Edit by edit: a minibinder for an ester cyclase

The starting design is a helical minibinder of 63 residues, modelled with its opening loop and first two helices resting against an ester cyclase from Actinomycetota.

Target sequence: MTKDANAATQEKLGGILEARDWGRMHEAWHEDVVDHDPAPGQAPGLAGIVDFWTEFTTAFPDVTLEADPLIVTDDFVTAVFTIHGTHTGPFQGHEPTGRSFTVRGIQVSKFVDGRIAERWGSTDQQGIEEQLQLGSSDVQFVSKG

Starting design: QNVFDHMSPRSLIKSVEVLGDEYVQTKGKDPKAHEEARRRLENRLEYVKDPEVRELLRAYLAQ

Modelled complex:
Amino acid sequence: MTKDANAATQEKLGGILEARDWGRMHEAWHEDVVDHDPAPGQAPGLAGIVDFWTEFTTAFPDVTLEADPLIVTDDFVTAVFTIHGTHTGPFQGHEPTGRSFTVRGIQVSKFVDGRIAERWGSTDQQGIEEQLQLGSSDVQFVSKG
Amino acid sequence: QNVFDHMSPRSLIKSVEVLGDEYVQTKGKDPKAHEEARRRLENRLEYVKDPEVRELLRAYLAQ
């Protein structure tokens, strides 16, 4: 597959996420995708990816992601996202606060046959918690990395 | 129209087993993780049509 095909899939994924059209996620992701940075308790494969997006967009129905930069190769796409949302649904056991956040995240995706087969990623979870004023008791053994 | 309509029975079963094990293992030990696992199992039960997968979901949720 060429980098042009991978770029086209990444653009399609953006549209699928914007539309909240989870039934179309298989067009961008392999069913057995490997998530190298899963959330605690995340189910394997595409089902786990959709669990995340369903829950995240329930908490932040207005969430937007803008990728800049976007780095595309024949095998990988790397995206640095700016993520903005307003806390109007339940999130990680917290009732909505009505507050907004803006943080950054990074995802590296390995493509096979024009769909994501593996991902690595991190989002500034602490930044979200601080901006929404959720408290930090569940991070008592914070990694100093 | 949801992602489960496009998953093989084998992948659905694997997904349910991972979540079900998490649900059972966190009972009485980690209420937040237990509740998260429960919600994900219930969401699957809402949308999955395969009767064998549905029965497995019910069996885990009954624990």
């Amino acid at each position: 597959m060429t980098k042009d095909a991978n770029a086209a899939t990444q653009e399609k994924l953006g549209g699928i996420l914007e539309a909240r059209d989870w039934g179309r996620m298989h067009e961008a992701w392999h069913e057995d995708v490997v998530d190298h940075d899963p959330a605690p308790g995340q189910a394997p494969g595409l089902a786990g990816i959709v669990d995340f997006w369903t829950e995240f967009t329930t908490a932040f129905p207005d969430v937007t992601l803008e990728a800049d930069p976007l780095i595309v190769t024949d095998d990988f796409v790397t995206a640095v996202f700016t993520i903005h949302g307003t806390h109007t649904g339940p999130f990680q056991g917290h009732e909505p606060t009505g507050r907004s956040f803006t943080v950054r995240g990074i995802q590296v995706s390995k493509f096979v046959d024009g769909r994501i087969a593996e991902r690595w990623g991190s989002t500034d979870q602490q930044g979200i918690e601080e901006q929404l004023q959720l408290g930090s008791s569940d991070v008592q053994f914070v990694s100093k990395g | 129209q949801n992602v489960f309509d496009h998953m093989s029975p084998r992948s659905l079963i694997k997904s349910v087993e991972v979540l079900g094990d998490e649900y059972v293992q966190t009972k009485g030990k980690d209420p937040k993780a237990h509740e998260e696992a429960r919600r994900r199992l219930e969401n699957r039960l809402e949308y999955v049509k395969d009767p064998e997968v549905r029965e497995l979901l019910r069996a885990y949720l009954a624990q």

In the binder's opening loop, V3 lies against the target's L46 and V50, while H6 and S8 make hydrogen bonds. The first helix passes the target's A43 and P44, and the second offers R40 and R44 to the target's acidic E55 and D51.

All the structures and binding outcomes here come from computation, and none has been measured. Each variant is compared with the template, meaning the best design so far. Residues belong to the binder unless marked as the target's.

Relative to the template, would M7H with K14Y be expected to raise or lower binding?

Result: Lower it, most likely. M7 in the opening loop rests against the target's E31 and A47, and K14 in the first helix against its P44. Both flexible side chains become rings that may fit poorly, but the variant has no reliable placement, and neither edit can be singled out.

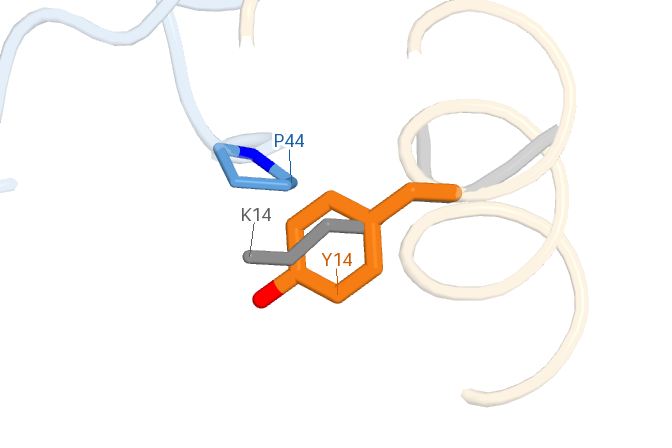
K14Y overlaid on the template's pose, with the old side chain gray, the new one orange and the target's P44 blue. Dashes in these pictures mark polar contacts in a single prediction; only those that persist from model to model count as bonds in the text.

Would the variant with M7R and L19Y outcompete the template?

Result: No, it is predicted to lose. The edits put a charge at position 7 and a bulky ring in the first helix, where L19 meets the target's A43. Either could spoil a nonpolar contact, though the new arrangement is uncertain.

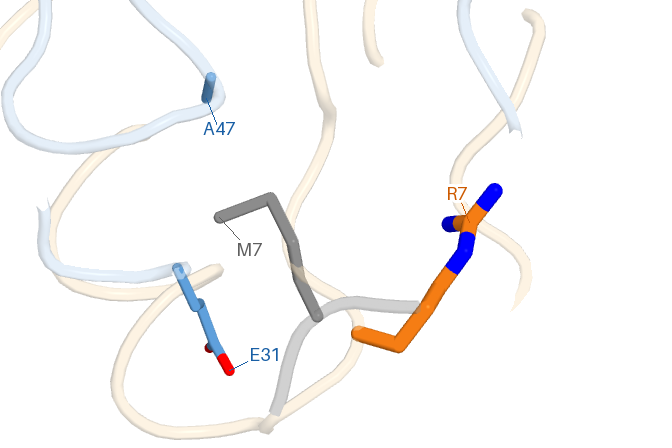
M7R overlaid on the template's pose, beside the target's E31 and A47.

Does M7F alone cost us anything in binding?

Result: Yes, predicted binding falls. Phenylalanine is hydrophobic like methionine, yet the variant finds no convincing position on the target. The spot beside the target's A47 may need methionine's slim, flexible shape.

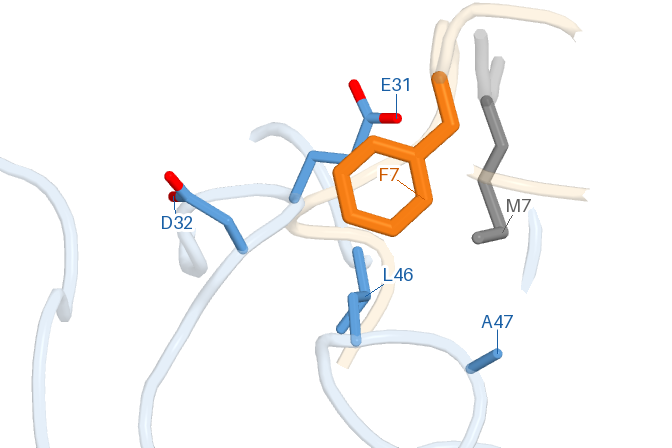
M7F overlaid on the template's pose, among the target's E31, D32, L46 and A47.

Judge the Q1D variant: does binding drop?

Result: No, predicted binding climbs sharply, and this becomes the template. At the tip of the opening loop, Q1 only grazes the target's D21 and G23, and D1 just brushes that glycine. Further along, S11 gains a hydrogen bond to the target's D32. The binder may settle a little differently, but the contacts at position 1 do not explain so large a gain.

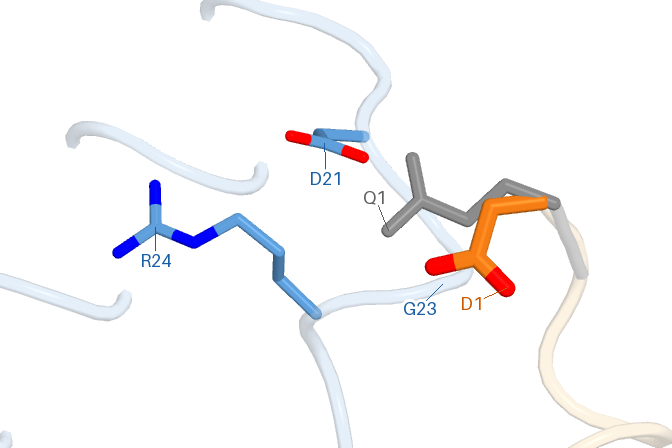
Q1D near the target's D21, G23 and R24.

Should we expect S11K to raise or lower binding?

Result: Lower it, most likely, and by a lot. S11, in the first helix, hydrogen bonds to the target's E31 and D32. Lysine complements those acids in charge, but the variant cannot be placed with confidence. Its long chain probably does not fit where a small hydroxyl does.

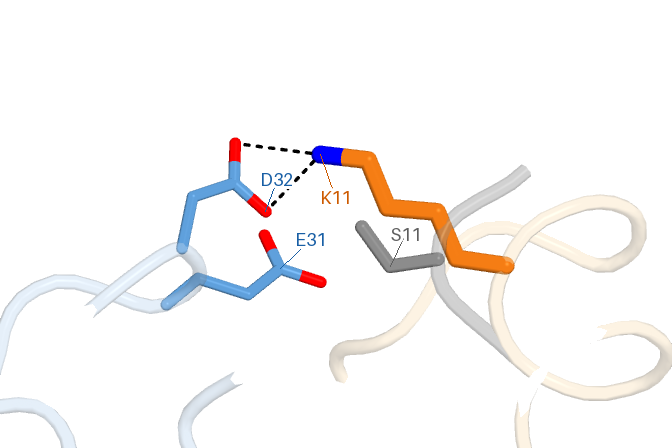
S11K beside the target's E31 and D32.

Would a variant carrying H6K and V24L outcompete the template?

Result: No, it is predicted to lose badly. H6 hydrogen bonds to the backbone of the target's G23 and leans on its H26, whereas V24 in the first helix has no lasting target contact. Losing the histidine ring is the likelier cause, though the edits come together and the new contacts are unresolved.

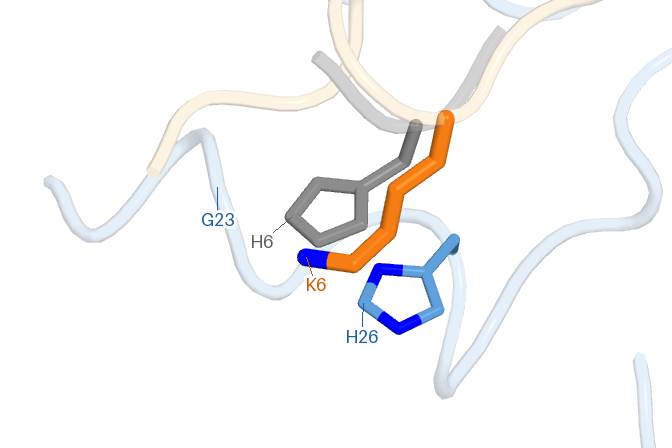
H6K beside the target's G23 and H26.

Do S11D and R40M together cost us anything?

Result: Yes, a great deal of predicted binding. S11D puts a negative charge where serine meets two target acids. R40M removes the group that forms a salt bridge with the target's E55 and a hydrogen bond to its G41 backbone. Either could be why no dependable complex emerges.

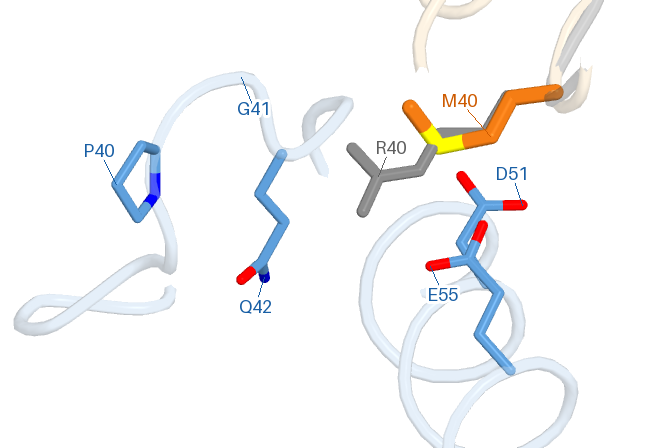
R40M overlaid on the template's pose, near the target's G41, D51 and E55.

Consider the M7K variant: does binding drop?

Result: Yes, it is predicted to drop steeply, leaving no clear bound position. Lysine is about as long and flexible as methionine, so shape alone seems insufficient. Even with the target's E31 nearby, a charged tip may be unwelcome against its A47.

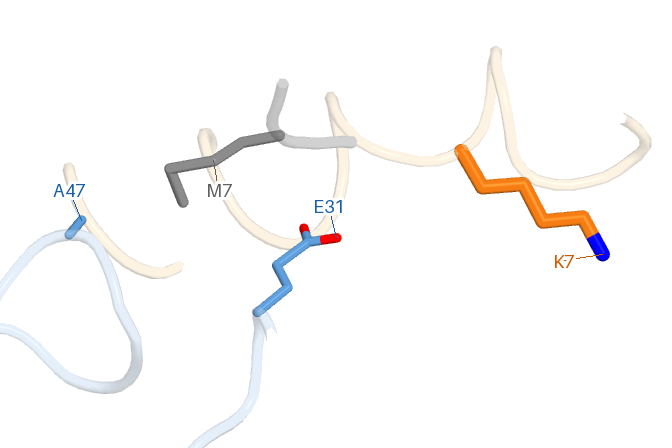
M7K overlaid on the template's pose, next to the target's E31 and A47.

Relative to the template, would A33M be expected to raise or lower binding?

Result: Raise it, most likely, and the edit joins Q1D in the template. A33 in the second helix makes no steady contact, while methionine reaches the target's P40, whose ring offers a nonpolar surface. A close approach between E36 and the target's E55 also disappears, which may ease repulsion between the two acids.

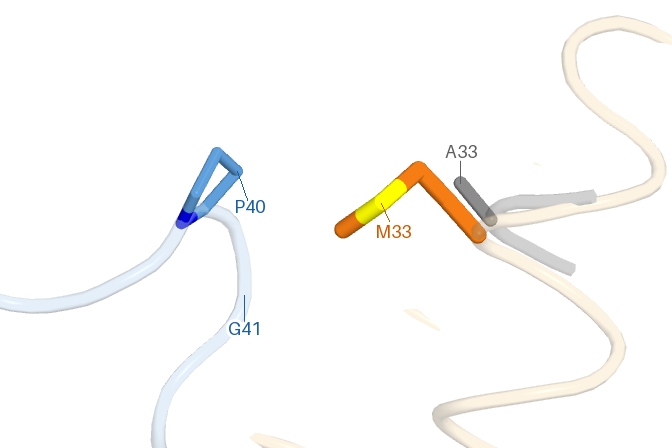
A33M beside the target's P40 and G41.

Would the R44K variant outcompete the template?

Result: No, it is expected to lose by a wide margin. R44 in the second helix forms a salt bridge with the target's D51. Lysine keeps the charge, yet the variant has no trustworthy fit, suggesting that arginine's reach and broad hydrogen-bonding tip matter too.

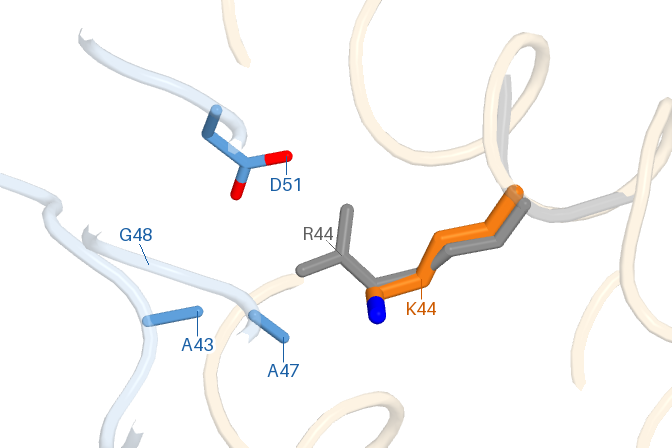
R44K overlaid on the template's pose, near the target's A43, A47, G48 and D51.

Does R44N cost us anything in binding?

Result: Yes, the predicted loss is large. Asparagine is short and neutral, so it cannot reproduce the salt bridge to the target's D51. Where this variant would sit is unclear.

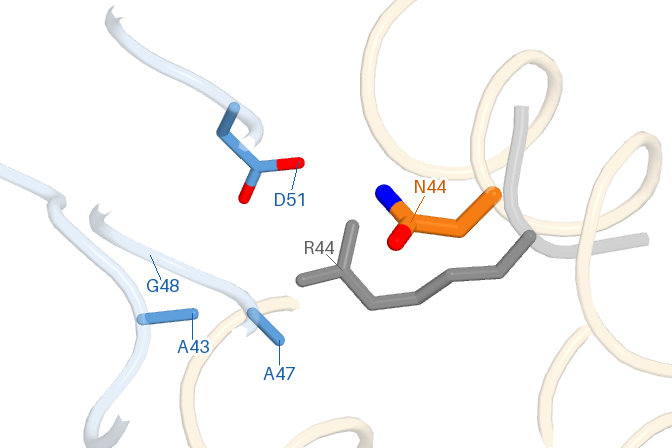
R44N overlaid on the template's pose, near the target's A43, A47, G48 and D51.

Take S8Q together with E36W: does binding drop?

Result: Yes, predicted binding drops heavily. S8 holds the target's E31 through both backbone and side-chain hydrogen bonds, while E36 in the second helix only skims its P40. Glutamine could disturb the opening loop, or tryptophan could crowd the interface. With no reliable structure for the pair, the cause stays open.

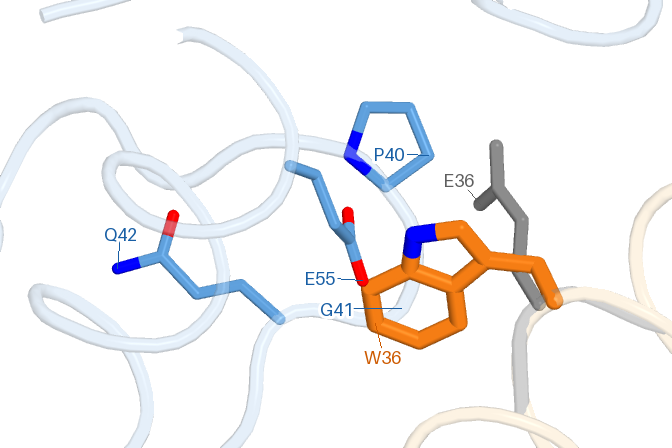
E36W overlaid on the template's pose, by the target's P40, G41, Q42 and E55.

Would E36M with L57A be expected to raise or lower binding?

Result: Raise it, most likely, and both edits enter the template. Where glutamate hardly reaches the target, M36 settles against its G41, and M7 gains contact with its L46. Position 57, in the third helix, has no steady target contact before or after. An uncharged chain covering the target's loop is a plausible explanation, but neither edit is tested alone.

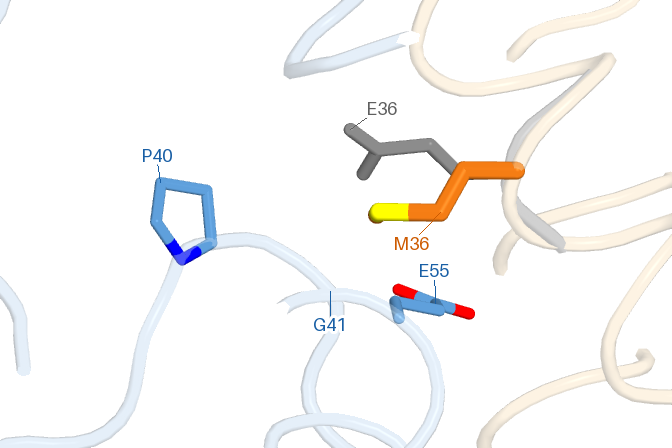
E36M beside the target's P40, G41 and E55.

Would the variant with H6L and R44L outcompete the template?

Result: No, it is predicted to fall far behind. Leucine side chains can supply neither the hydrogen bond to the target's G23 nor the salt bridge to its D51. Either loss may explain why the variant has no well-defined place on the target.

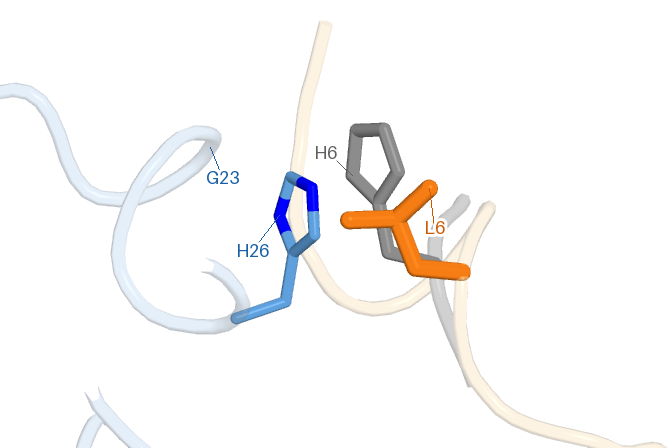
H6L overlaid on the template's pose, beside the target's G23 and H26.

Does R44N cost us anything now that the template includes E36M and L57A?

Result: Yes, predicted binding again falls a long way, and the placement is uncertain. The added nonpolar contacts apparently cannot stand in for the salt bridge to the target's D51.

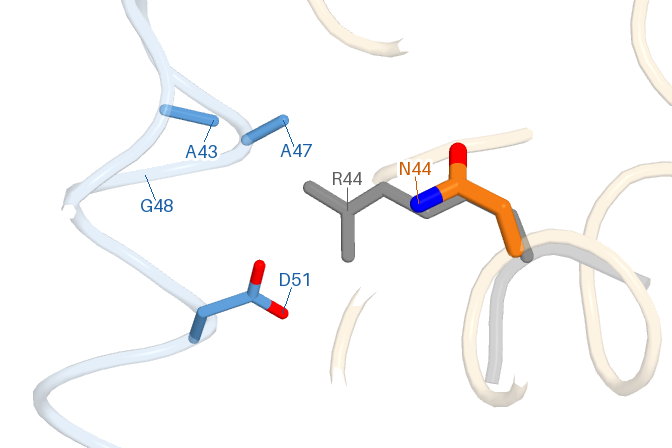
R44N with the target's A43, A47, G48 and D51.

Judge the variant with R10N and R40N: does binding drop?

Result: Yes, it is predicted to drop a great deal. R10 in the first helix forms a salt bridge with the target's D32, and R40 forms one with its E55 while hydrogen bonding to its G41 backbone. Short, neutral asparagines can keep neither bridge. The variant's position is in doubt, and the two effects cannot be separated.

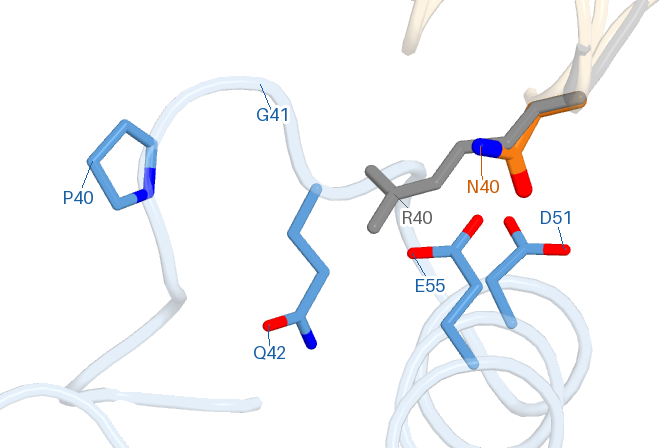
R40N overlaid on the template's pose, near the target's G41, D51 and E55.

Relative to the template, would R44H be expected to raise or lower binding?

Result: Lower it, most likely, and sharply. Histidine, shorter and usually neutral, makes only glancing contact with the target's A47 and D51 in place of arginine's salt bridge. R10 also loses its salt bridge to the target's D32, so the effect seems to spread across the interface.

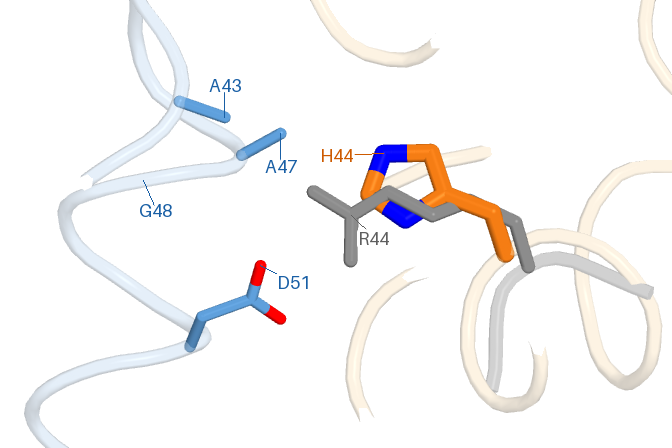
R44H near the target's A43, A47, G48 and D51.

Would the V3L variant outcompete the template?

Result: No, it is predicted to lose. Leucine meets the target's L46 and V50 just as valine does, but M7 loses its own contact with L46. The larger side chain may nudge the opening loop out of its best fit.

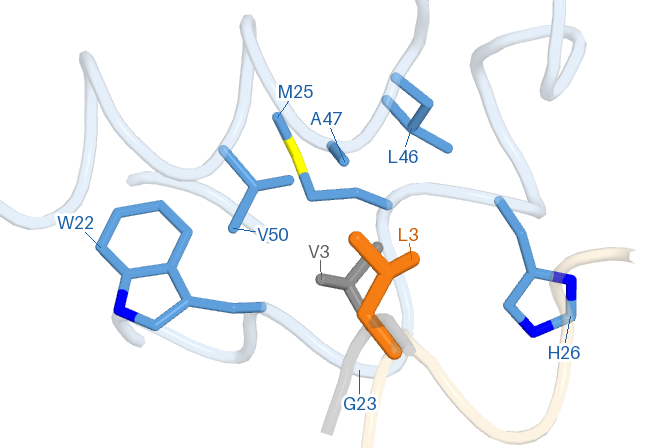
V3L beside the target's L46, A47 and V50.

Do L19F and K32Y together cost us anything?

Result: Yes, much predicted binding is lost, although both rings add contacts. F19 keeps the target's A43 and reaches its D51, while Y32 in the second helix keeps its G93 and adds its Q92. Elsewhere, V3 leaves the target's L46, V18 moves from its P44 to its A43, and S11 rests against its E31 but gives up the hydrogen bond to its D32. The extra bulk may shift the binder into a poorer fit, though neither edit is isolated.

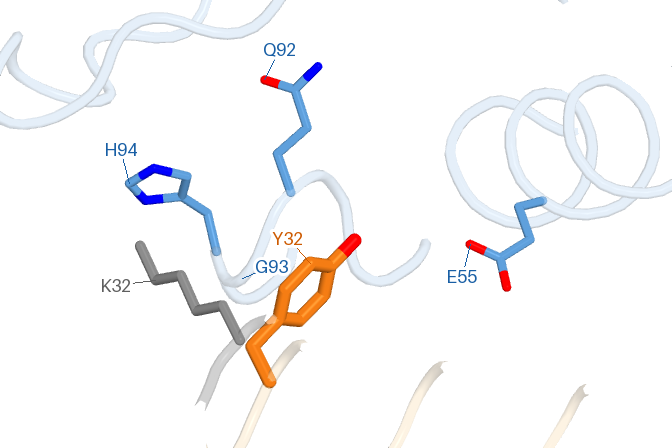
K32Y near the target's E55, Q92, G93 and H94.

The best design overall carries Q1D, A33M, E36M and L57A. It is predicted to bind far better than the start, and its interface is modelled with confidence.

Final design: DNVFDHMSPRSLIKSVEVLGDEYVQTKGKDPKMHEMARRRLENRLEYVKDPEVRELARAYLAQ

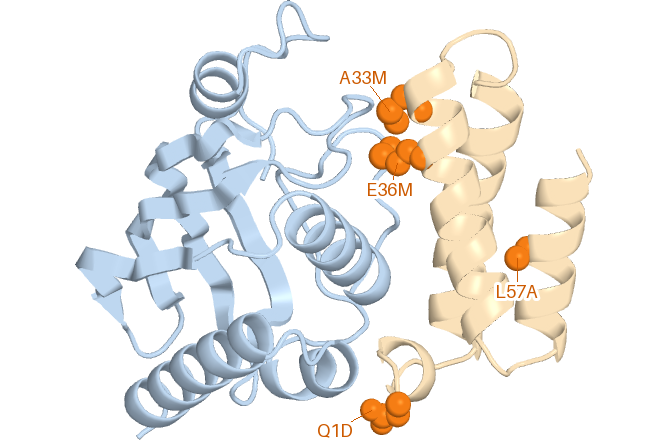
The whole final complex, with the target pale blue, the binder pale orange and the side chains that differ from the start as orange spheres.

The predictions favor a binder that meets this target's acids with arginines. The clearest case is R44 against the target's D51, where lysine, asparagine and histidine each fall far short. R40 against the target's E55 and G41, and R10 against its D32, also look worth keeping, though they are changed only in paired edits. The same caution applies to H6 and S8, which hydrogen bond to the target's G23 and E31. At position 11, small, neutral serine is preferred beside the target's D32.

Around those polar contacts, the predictions favor nonpolar side chains of modest bulk: valine over leucine at position 3, and methionine at position 7 against the target's L46 and A47, with V18 and L19 covering its P44 and A43. Methionine at position 33, and probably at 36, suits the target's loop at P40 and G41. Aspartate is favored at position 1, for reasons the contacts leave unclear. The changes to avoid are rings or positive charges at position 7, charged side chains at position 11 and any of the tested replacements for R44. Aromatic rings at positions 14, 19, 32 and 36 also warrant care, since every paired variant containing one is predicted to bind worse.